# Supplementary Note: Mutational Variants of a 70-Residue Minibinder Against a Four Helix Bundle Protein

The target was a four helix bundle protein from the Microgenomates group. All structures were computed, and the binding changes reflect how a structure prediction model rated each variant's interface; nothing was measured.

Target sequence: MTIYHKKLASGDWKQLSFLEQMAHIGSEVIRAVNWKERNKAIADKALERALELIDLTRNTDRTVSQLRELCRVRELLIDFYFGFGNYISSKEEWEKYFYQVTYAAQLKRQK

Starting design, the first template: MPKIPKKSISSIRIIRQIFQDFLNLIGKGDPDDEEKLLESLVSKFKKKFPDDEYKDDIKDAKDLLKDIFD

## Ile15Gln, Leu23Tyr, Pro31Phe, Leu64Ile

On binder helix 1, isoleucine 15 to glutamine replaced a residue packed on target Arg72, and leucine 23 to tyrosine one packed on target Gln100 and Ala104. Proline 31 to phenylalanine lay in a loop without steady target contact. On helix 3, leucine 64 to isoleucine altered a side chain against target Ser65, Gln66 and Glu69. The variant's predicted target affinity was lower than the template's, and the template was kept. The model reached no trustworthy placement, so no new contacts can be read. Polar glutamine in place of a hydrophobic residue may have contributed, but the mutations were not separated.

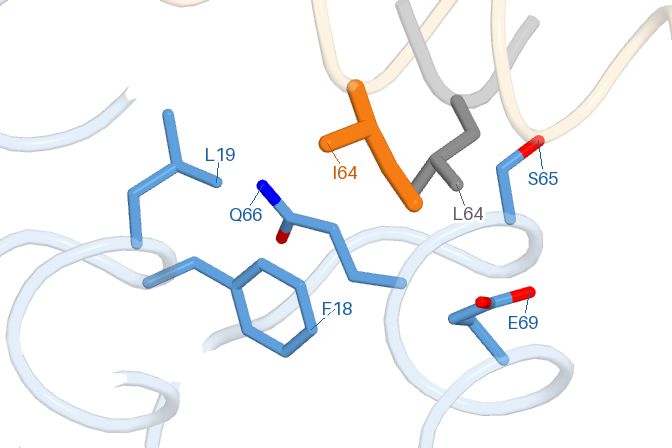
Close-up of leucine 64 to isoleucine, with the old side chain in gray, the new one in orange and target residues Phe18, Leu19, Ser65, Gln66 and Glu69 in blue. The close-ups each come from a single predicted structure, whose polar contacts are dashed; the text follows the consensus of the predictions, so the two can differ.

## Ile9Gly, Ile12Phe, Ile15Val, Leu64Ile

Three mutations fell on helix 1: isoleucine 9 to glycine, at a residue grazing target Ile88; isoleucine 12 to phenylalanine, at one packed on target Leu76 and Tyr87; and isoleucine 15 to valine, at the Arg72 contact. Leucine 64 to isoleucine was made again on helix 3. This variant's affinity for the target was estimated to be higher than the template's, and all four mutations were carried forward. The binder shifted in its pose. Phe12 now packed on target Leu76, Trp94 and Tyr97, and Ile64 on Phe18 and Glu69, while Val15 made only light contact. Binder Asp56 and Asp57 gained salt bridges with target Arg68 and Arg72, respectively. These new pairings of opposite charge may have helped, though no single mutation can be credited.

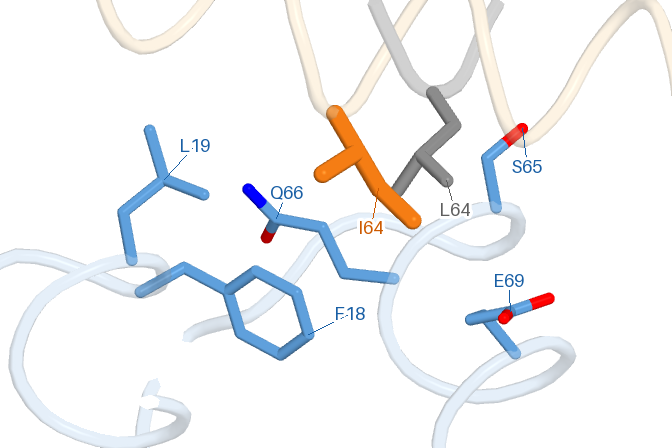
Close-up of leucine 64 to isoleucine in the second variant, with target residues Phe18, Leu19, Ser65, Gln66 and Glu69.

## Pro5Gly, Leu23Val, Asp63Pro, Asp70Glu

Proline 5 to glycine changed a loop residue skimming target Asn86 and Tyr87. Leucine 23 to valine trimmed a helix 1 side chain packed on target Gln100, Tyr103 and Ala104. On helix 3, aspartate 63 to proline replaced a residue hydrogen-bonded to target Thr63 and packed on Ser65. Aspartate 70 to glutamate lay at the chain's end, where the binder's backbone hydrogen-bonded to target Lys108. Predicted affinity was flagged as down, by a wide margin, and the template stayed. The binder could not be placed reliably. Proline lacks aspartate's polar, charged side chain, which is one possible reason.

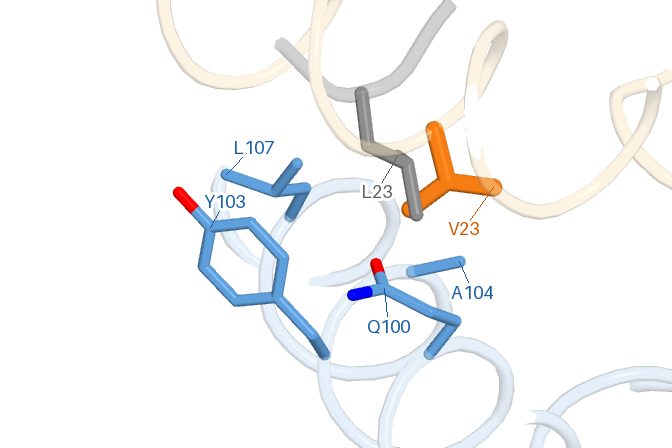
Close-up of leucine 23 to valine, with target residues Gln100, Tyr103, Ala104 and Leu107.

## Arg13Leu, Asp60Pro, Asp63Asn, Ile64Val

Arginine 13 to leucine, on helix 1, replaced a residue just reaching target Glu93. The others were on helix 3. Aspartate 60 to proline affected salt bridges with target Arg68 and Arg72 and a hydrogen bond to Ser65; aspartate 63 to asparagine, the contacts with Thr63 and Ser65; and isoleucine 64 to valine, packing on Phe18 and Glu69. According to the structural model, the combination strongly decreased binding to the target, so the template was unchanged. The prediction gave no dependable pose. Loss of the negative charge facing two target arginines is a likely factor, but was not isolated.

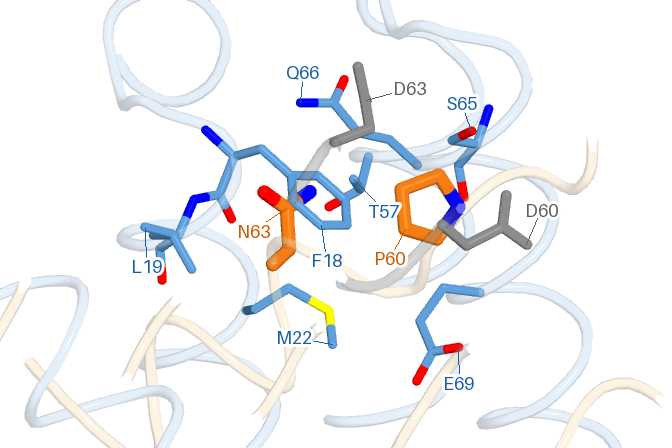
Close-up of aspartate 60 to proline and aspartate 63 to asparagine, laid onto the earlier design's pose, with target residues Phe18, Leu19, Met22, Thr57, Ser65, Gln66 and Glu69.

## Ser8Lys, Phe19Met, Asp60Tyr, Phe69Met

On helix 1, serine 8 to lysine changed a residue brushing target Tyr87, and phenylalanine 19 to methionine one packed on target Tyr97, Gln100 and Val101. On helix 3, aspartate 60 to tyrosine replaced the partner of target Ser65, Arg68 and Arg72, and phenylalanine 69 to methionine a residue lightly touching Lys111. Relative to the template, predicted binding deteriorated sharply; none of the mutations was kept. The interface was left unresolved. Tyrosine carries no negative charge to pair with the arginines, which may explain part of the loss.

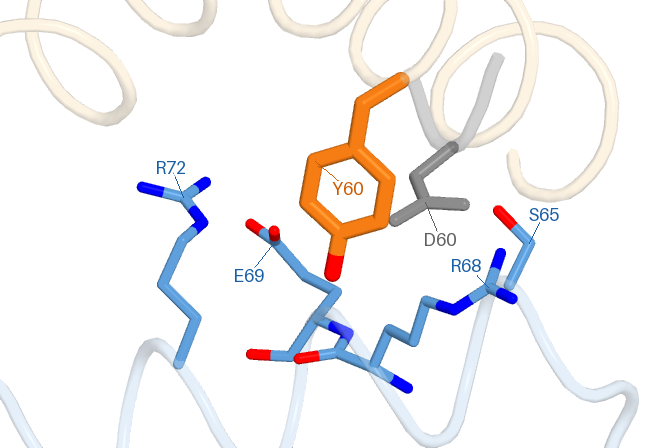
Close-up of aspartate 60 to tyrosine, with target residues Ser65, Arg68, Glu69 and Arg72.

## Pro5Ile, Arg16Ala, Gln20Glu, Glu34Asp

Proline 5 to isoleucine again altered the loop near target Asn86 and Tyr87. On helix 1, arginine 16 to alanine removed a side chain packed on target Tyr97 but close to like-charged Lys96, and glutamine 20 to glutamate changed one hydrogen-bonded to target Gln100. Glutamate 34 to aspartate, on helix 2, concerned a salt bridge with target Lys111. The predicted outcome for engagement of the target was essentially no change, and the template was retained. Ala16 still packed on Tyr97, Glu20 formed a salt bridge with Lys96, and Asp34 kept its own with Lys111. Elsewhere, Asp60 lost its salt bridge with Arg72. Gains and losses in charge pairing may have roughly cancelled.

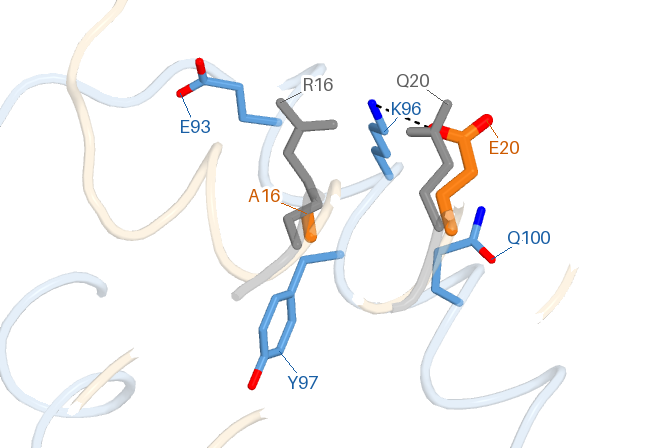
Close-up of arginine 16 to alanine and glutamine 20 to glutamate, with target residues Glu93, Lys96, Tyr97 and Gln100.

## Ser8Leu, Glu34Ala, Asp57Pro, Ile68Val

Serine 8 to leucine enlarged the helix 1 residue brushing target Tyr87. Glutamate 34 to alanine, on helix 2, removed the partner of target Lys111. On helix 3, aspartate 57 to proline replaced a residue in a salt bridge with target Arg72, and isoleucine 68 to valine one packed on Ala104, Leu107 and Lys111. The variant's predicted target affinity was much higher than the template's, and all four mutations entered the new template. Leu8 packed on target Arg72, Glu75, Leu76 and Tyr87; Pro57 packed on Arg72; Val68 kept only Ala104; and Ala34 had no steady contact. The larger hydrophobic side chain at position 8 probably helped, although the mutations were tested only together.

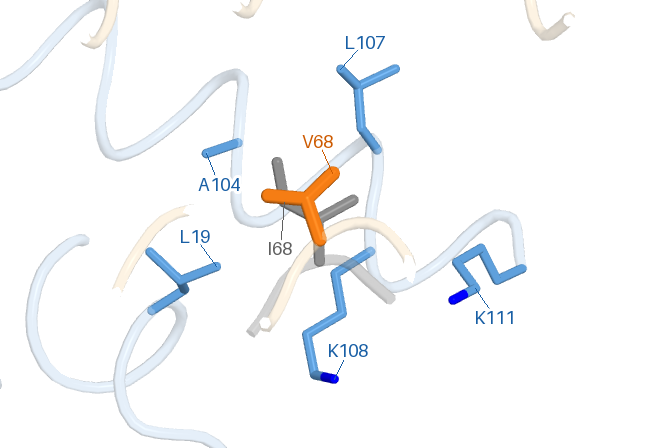
Close-up of isoleucine 68 to valine, with target residues Leu19, Ala104, Leu107, Lys108 and Lys111.

## Pro5Ser, Leu8Ser, Ile64Leu, Asp67Glu

Proline 5 to serine changed the loop beside target Tyr87, and leucine 8 to serine reversed the earlier helix 1 substitution, with its contacts to target Arg72, Glu75, Leu76 and Tyr87. On helix 3, isoleucine 64 to leucine altered packing on target Phe18, Gln66 and Glu69. Aspartate 67 to glutamate changed a side chain hydrogen-bonded to Gln66, at a residue whose backbone also hydrogen-bonded to Lys108. The affinity of this variant was estimated to be far lower than the template's, which therefore stood. No confident arrangement emerged. Small, polar serine cannot supply leucine's hydrophobic surface, a plausible contributor.

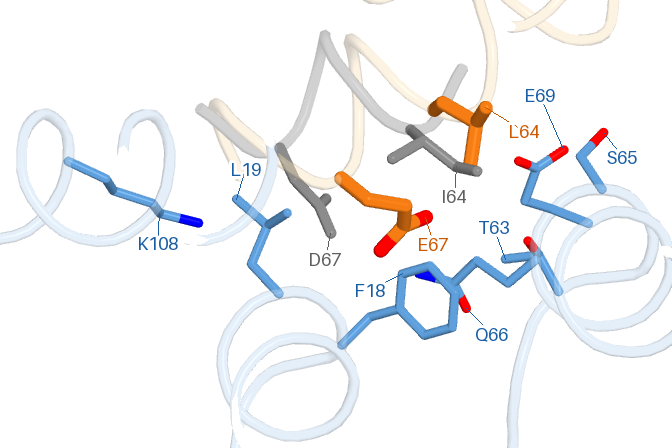
Close-up of aspartate 67 to glutamate and isoleucine 64 to leucine, with target residues Phe18, Leu19, Thr63, Ser65, Gln66, Glu69 and Lys108.

## Ile4Ser, Leu23Tyr, Ile26Met, Pro57Asp

Isoleucine 4 to serine replaced a loop residue packed on target Tyr87. On helix 1, leucine 23 to tyrosine affected the contacts with target Gln100, Tyr103 and Ala104, and isoleucine 26 to methionine the one with Leu107. Proline 57 to aspartate, on helix 3, altered packing on Arg72. Predicted affinity was flagged as well down, and the template was kept. Tyr23 retained its packing and added a side-chain hydrogen bond to the backbone of Gln100, while Asp57 formed a salt bridge with Arg72. Ser4 and Met26, however, had no steady contact, and Asp56 lost its salt bridge with Arg68. That lost charge pairing may have outweighed the gains.

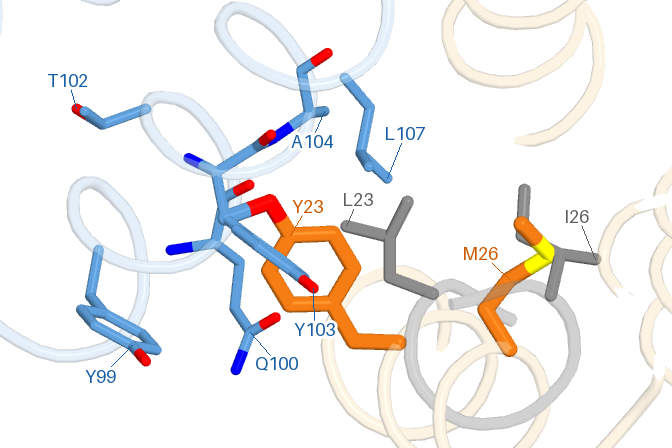
Close-up of leucine 23 to tyrosine and isoleucine 26 to methionine, with target residues Tyr99, Gln100, Thr102, Tyr103, Ala104 and Leu107.

## Gly9Lys, Asp60Thr, Asp67Arg, Val68Leu

Glycine 9 to lysine, on helix 1, enlarged a residue lightly touching target Leu76, Tyr87 and Ile88. On helix 3, aspartate 60 to threonine removed the partner of target Arg68 and Arg72, aspartate 67 to arginine replaced the side chain bonded to Gln66, and valine 68 to leucine altered packing on Ala104. According to the structural model, these mutations greatly decreased binding to the target, and the template remained. The complex was not confidently resolved. Arginine 67 would put positive charge near target Lys108, one possible cause among several.

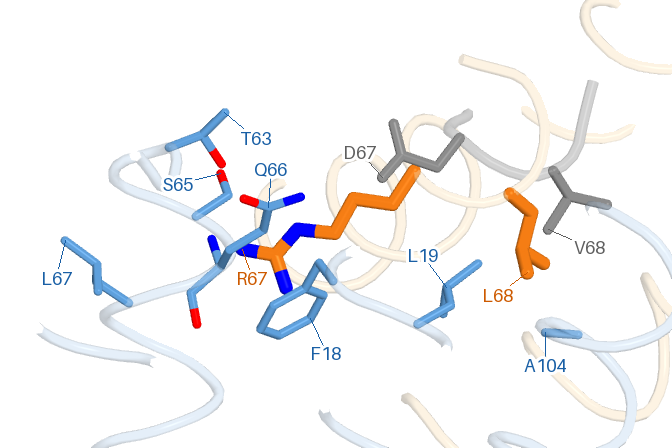
Close-up of valine 68 to leucine and aspartate 67 to arginine, laid onto the earlier design's pose, with target residues Phe18, Leu19, Thr63, Ser65, Gln66, Leu67 and Ala104.

## Ile4Thr, Phe12Leu, Asp56Glu, Lys59Arg

Isoleucine 4 to threonine changed the loop contact with target Tyr87. Phenylalanine 12 to leucine, on helix 1, altered packing on target Leu76, Glu93, Trp94 and Tyr97. On helix 3, aspartate 56 to glutamate affected a salt bridge with Arg68, and lysine 59 to arginine a residue near that same, like-charged arginine. Relative to the template, predicted binding persisted nearly unchanged, and the template was not replaced. Thr4 lost its contact, Leu12 gave up only Leu76, and Glu56 bridged both Arg68 and Arg72. Arg16 also took over the salt bridge with Glu93 from Arg13. Preserved hydrophobic character at position 12 and negative charge at 56 fit this result.

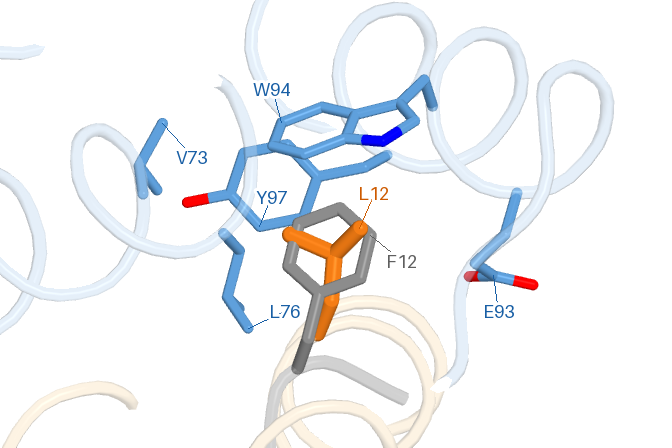
Close-up of phenylalanine 12 to leucine, with target residues Val73, Leu76, Glu93, Trp94 and Tyr97.

## Ile4Met, Phe19Val, Asp56Glu, Asp60Thr

Isoleucine 4 to methionine addressed the loop residue on target Tyr87, and phenylalanine 19 to valine the helix 1 residue on Tyr97, Gln100 and Val101. On helix 3, aspartate 56 to glutamate was repeated at the Arg68 salt bridge, alongside aspartate 60 to threonine at the Arg68 and Arg72 pair. The predicted outcome for engagement of the target was a large loss, leaving the template in place. No reliable contacts were available. Valine is much smaller than phenylalanine and may have filled the site poorly, but the loss of charge at position 60 is an equally open explanation.

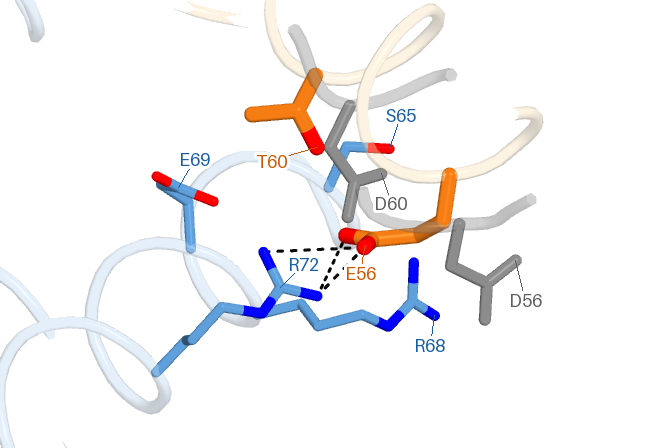
Close-up of aspartate 60 to threonine and aspartate 56 to glutamate, with target residues Ser65, Arg68, Glu69 and Arg72.

## Leu8Ile, Gln20Pro, Lys59Leu, Phe69Tyr

On helix 1, leucine 8 to isoleucine changed the residue packed on target Arg72, Glu75, Leu76 and Tyr87, and glutamine 20 to proline one packed on Gln100. On helix 3, lysine 59 to leucine removed a positive charge near target Arg68, and phenylalanine 69 to tyrosine altered a residue whose backbone hydrogen-bonded to Lys111. Predicted target affinity was much lower than the template's, and the mutations were dropped. The model offered no credible pose, and the earlier contacts do not show which change was responsible.

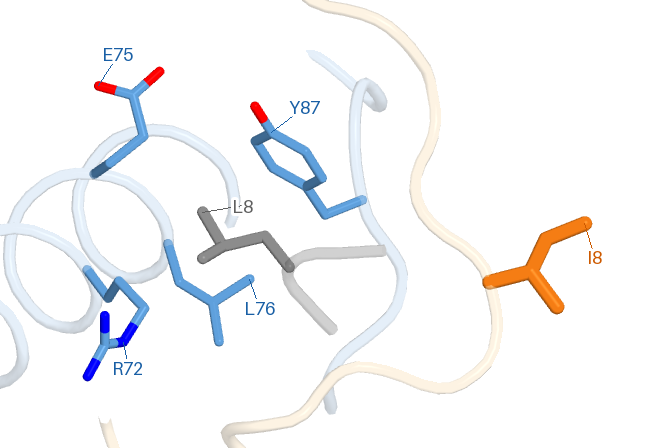
Close-up of leucine 8 to isoleucine, laid onto the earlier design's pose, with target residues Arg72, Glu75, Leu76 and Tyr87.

## Phe12His, Phe19Trp, Asp56Gln, Pro57Glu

On helix 1, phenylalanine 12 to histidine affected packing on target Leu76, Glu93, Trp94 and Tyr97, and phenylalanine 19 to tryptophan packing on Tyr97, Gln100 and Val101. On helix 3, aspartate 56 to glutamine replaced the Arg68 salt-bridge partner, and proline 57 to glutamate the residue on Arg72. The variant's affinity was estimated to be far below the template's, which was retained. His12 lost only Glu93; Trp19 exchanged Tyr97 for Leu19 and Ala104; Glu57 still packed on Arg72. Gln56 touched Arg68 without a salt bridge, as expected of an uncharged side chain, and this may have weakened the predicted interface.

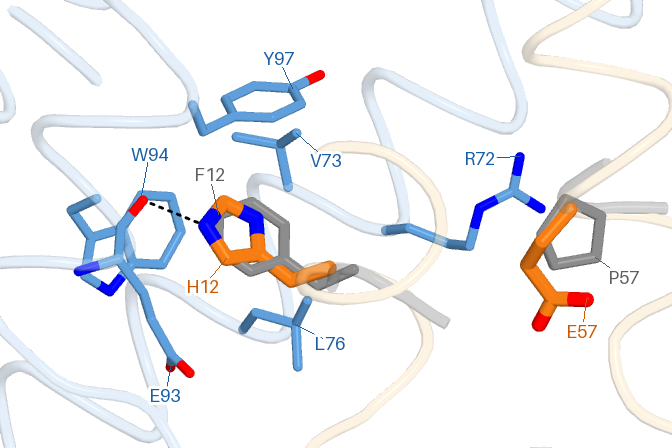
Close-up of phenylalanine 12 to histidine and proline 57 to glutamate, with target residues Arg72, Val73, Leu76, Glu93, Trp94 and Tyr97.

## Gln20Met, Leu23Met, Asp63Asn, Asp67Asn

Glutamine 20 to methionine and leucine 23 to methionine changed helix 1 where it met target Gln100, Tyr103 and Ala104. On helix 3, aspartate 63 to asparagine altered a residue hydrogen-bonded to target Ser65, and aspartate 67 to asparagine the one bonded to Gln66. Predicted affinity was flagged as down by a large margin, with no change of template. Again the pose was too uncertain to interpret. Removing two negative charges from helix 3 may have mattered, but the helix 1 changes are confounded with it.

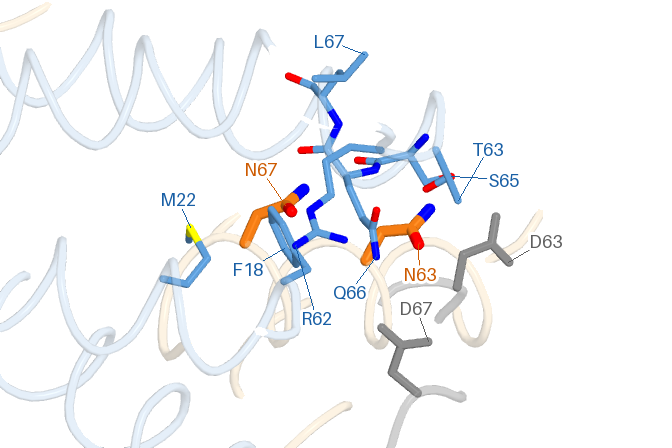
Close-up of aspartate 67 to asparagine and aspartate 63 to asparagine, laid onto the earlier design's pose, with target residues Phe18, Met22, Arg62, Thr63, Ser65, Gln66 and Leu67.

## Leu8Ser, Arg16Phe, Pro57Asp, Phe69Leu

On helix 1, leucine 8 to serine again removed the side chain on target Arg72, Glu75, Leu76 and Tyr87, and arginine 16 to phenylalanine replaced one packed on Lys96 and Tyr97. On helix 3, proline 57 to aspartate changed the contact with Arg72, and phenylalanine 69 to leucine the residue whose backbone bonded to Lys111. According to the structural model, binding to the target was strongly decreased, and the template stayed. Phe16 and Leu69 kept their predecessors' contacts, and Asp57 added a salt bridge with Arg72. Ser8, though, only grazed Tyr87, so lost hydrophobic contact there is a reasonable explanation.

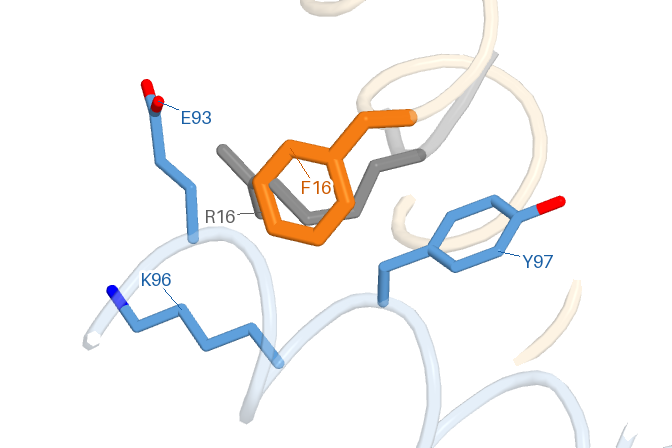
Close-up of arginine 16 to phenylalanine, with target residues Glu93, Lys96 and Tyr97.

## Arg16Val, Phe19Met, Leu23Asn, Pro57Asp

Three mutations were on helix 1: arginine 16 to valine, at target Lys96 and Tyr97; phenylalanine 19 to methionine, at Tyr97, Gln100 and Val101; and leucine 23 to asparagine, at Gln100, Tyr103 and Ala104. Proline 57 to aspartate recurred on helix 3 at Arg72. Relative to the template, predicted binding deteriorated greatly, and nothing was carried forward. Val16 and Met19 preserved the listed contacts, Asp57 formed a salt bridge with Arg72, and Asn23 hydrogen-bonded to Gln100 while still touching Tyr103 and Ala104. The contacts alone do not account for so large a drop; the swap of hydrophobic leucine for polar asparagine is one candidate.

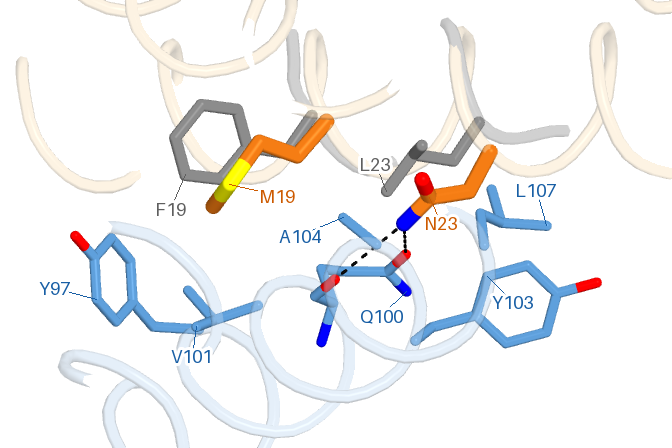
Close-up of leucine 23 to asparagine and phenylalanine 19 to methionine, with target residues Tyr97, Gln100, Val101, Tyr103, Ala104 and Leu107.

## Lys6Ile, Leu23His, Asp60Ile, Asp63Ser

Lysine 6 to isoleucine changed a loop residue barely reaching target Tyr87, and leucine 23 to histidine the helix 1 residue on Gln100, Tyr103 and Ala104. On helix 3, aspartate 60 to isoleucine replaced the partner of Ser65, Arg68 and Arg72, and aspartate 63 to serine a second residue bonded to Ser65. The predicted outcome for engagement of the target was a severe loss, and the template was unaltered. Its binding mode could not be assigned. Isoleucine cannot form salt bridges with the target arginines, a probable but unisolated contributor.

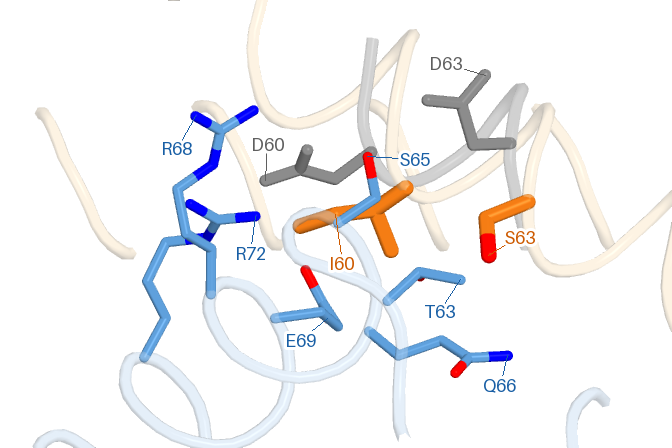
Close-up of aspartate 60 to isoleucine and aspartate 63 to serine, laid onto the earlier design's pose, with target residues Thr63, Ser65, Gln66, Arg68, Glu69 and Arg72.

## Arg16Glu, Asp63Asn, Asp67Trp, Phe69Met

Arginine 16 to glutamate reversed the charge of the helix 1 residue packed on target Lys96 and Tyr97. On helix 3, aspartate 63 to asparagine affected the hydrogen bond to Ser65, aspartate 67 to tryptophan the one to Gln66, and phenylalanine 69 to methionine the residue whose backbone bonded to Lys111. Predicted affinity for the target was far lower than the template's, and the template was kept. No placement could be trusted. Tryptophan is much bulkier than aspartate and uncharged, so it may have suited position 67 poorly.

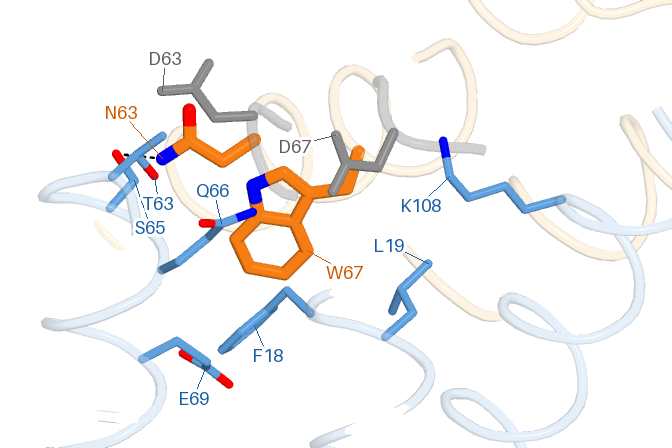
Close-up of aspartate 67 to tryptophan and aspartate 63 to asparagine, with target residues Phe18, Leu19, Thr63, Ser65, Gln66, Glu69 and Lys108.

## Final design

The best design overall was the template formed by the serine 8 to leucine variant, which also carried the mutations accepted earlier at positions 9, 12, 15 and 64. Its binding was predicted to be far stronger than the starting design's, with a confidently modelled interface.

Final design: MPKIPKKLGSSFRIVRQIFQDFLNLIGKGDPDDAEKLLESLVSKFKKKFPDDEYKDPIKDAKDILKDVFD

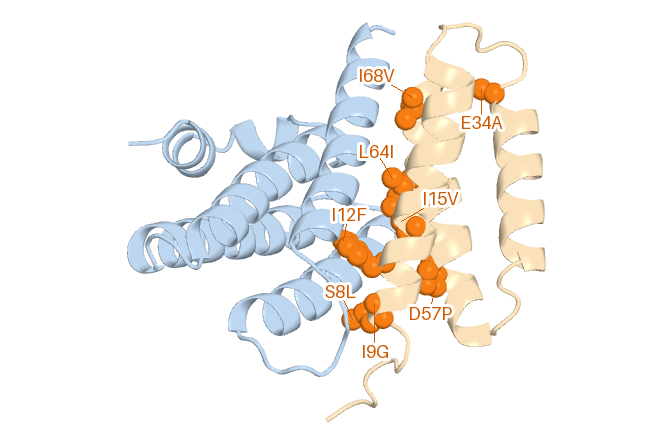
The whole final complex, with the target in pale blue, the binder in pale orange and the side chains that differ from the start as orange spheres.

## What this target wants from a binder

The predictions favor a hydrophobic face on binder helix 1 and an acidic one on helix 3. Because mutations were always made in groups of four, these lessons describe patterns rather than isolated effects.

On helix 1, position 8 favored leucine, against target Leu76 and Tyr87; every variant placing serine, lysine or isoleucine there fell well short. Position 12 favored a sizeable hydrophobic residue: phenylalanine was retained and leucine was compatible with similar predicted binding, whereas histidine appeared only in a much weaker variant. Phenylalanine 19 and leucine 23, along target Tyr97 to Ala104, are best left alone, since no variant that changed either matched its template. Position 16 looked more tolerant, as alanine occurred in a variant of similar predicted affinity, but valine, phenylalanine and glutamate did not.

On helix 3, aspartates 60, 63 and 67 are best kept, facing target Arg68 and Arg72, Ser65, and Gln66. Every variant replacing any of them was predicted to be much weaker. Position 56 favored an acidic residue for Arg68: glutamate was tolerated once, while uncharged glutamine came with a large loss. At position 57, proline was retained even though aspartate could form a salt bridge with Arg72, so an added charge pair did not guarantee a gain. Isoleucine 64 and valine 68 belong to the best design, but their separate contributions remain unknown.

The salt bridge from helix 2 to target Lys111 appeared dispensable, since it was absent from the best design. The main things to avoid are polar or undersized side chains at position 8 and loss of negative charge opposite the target's arginines.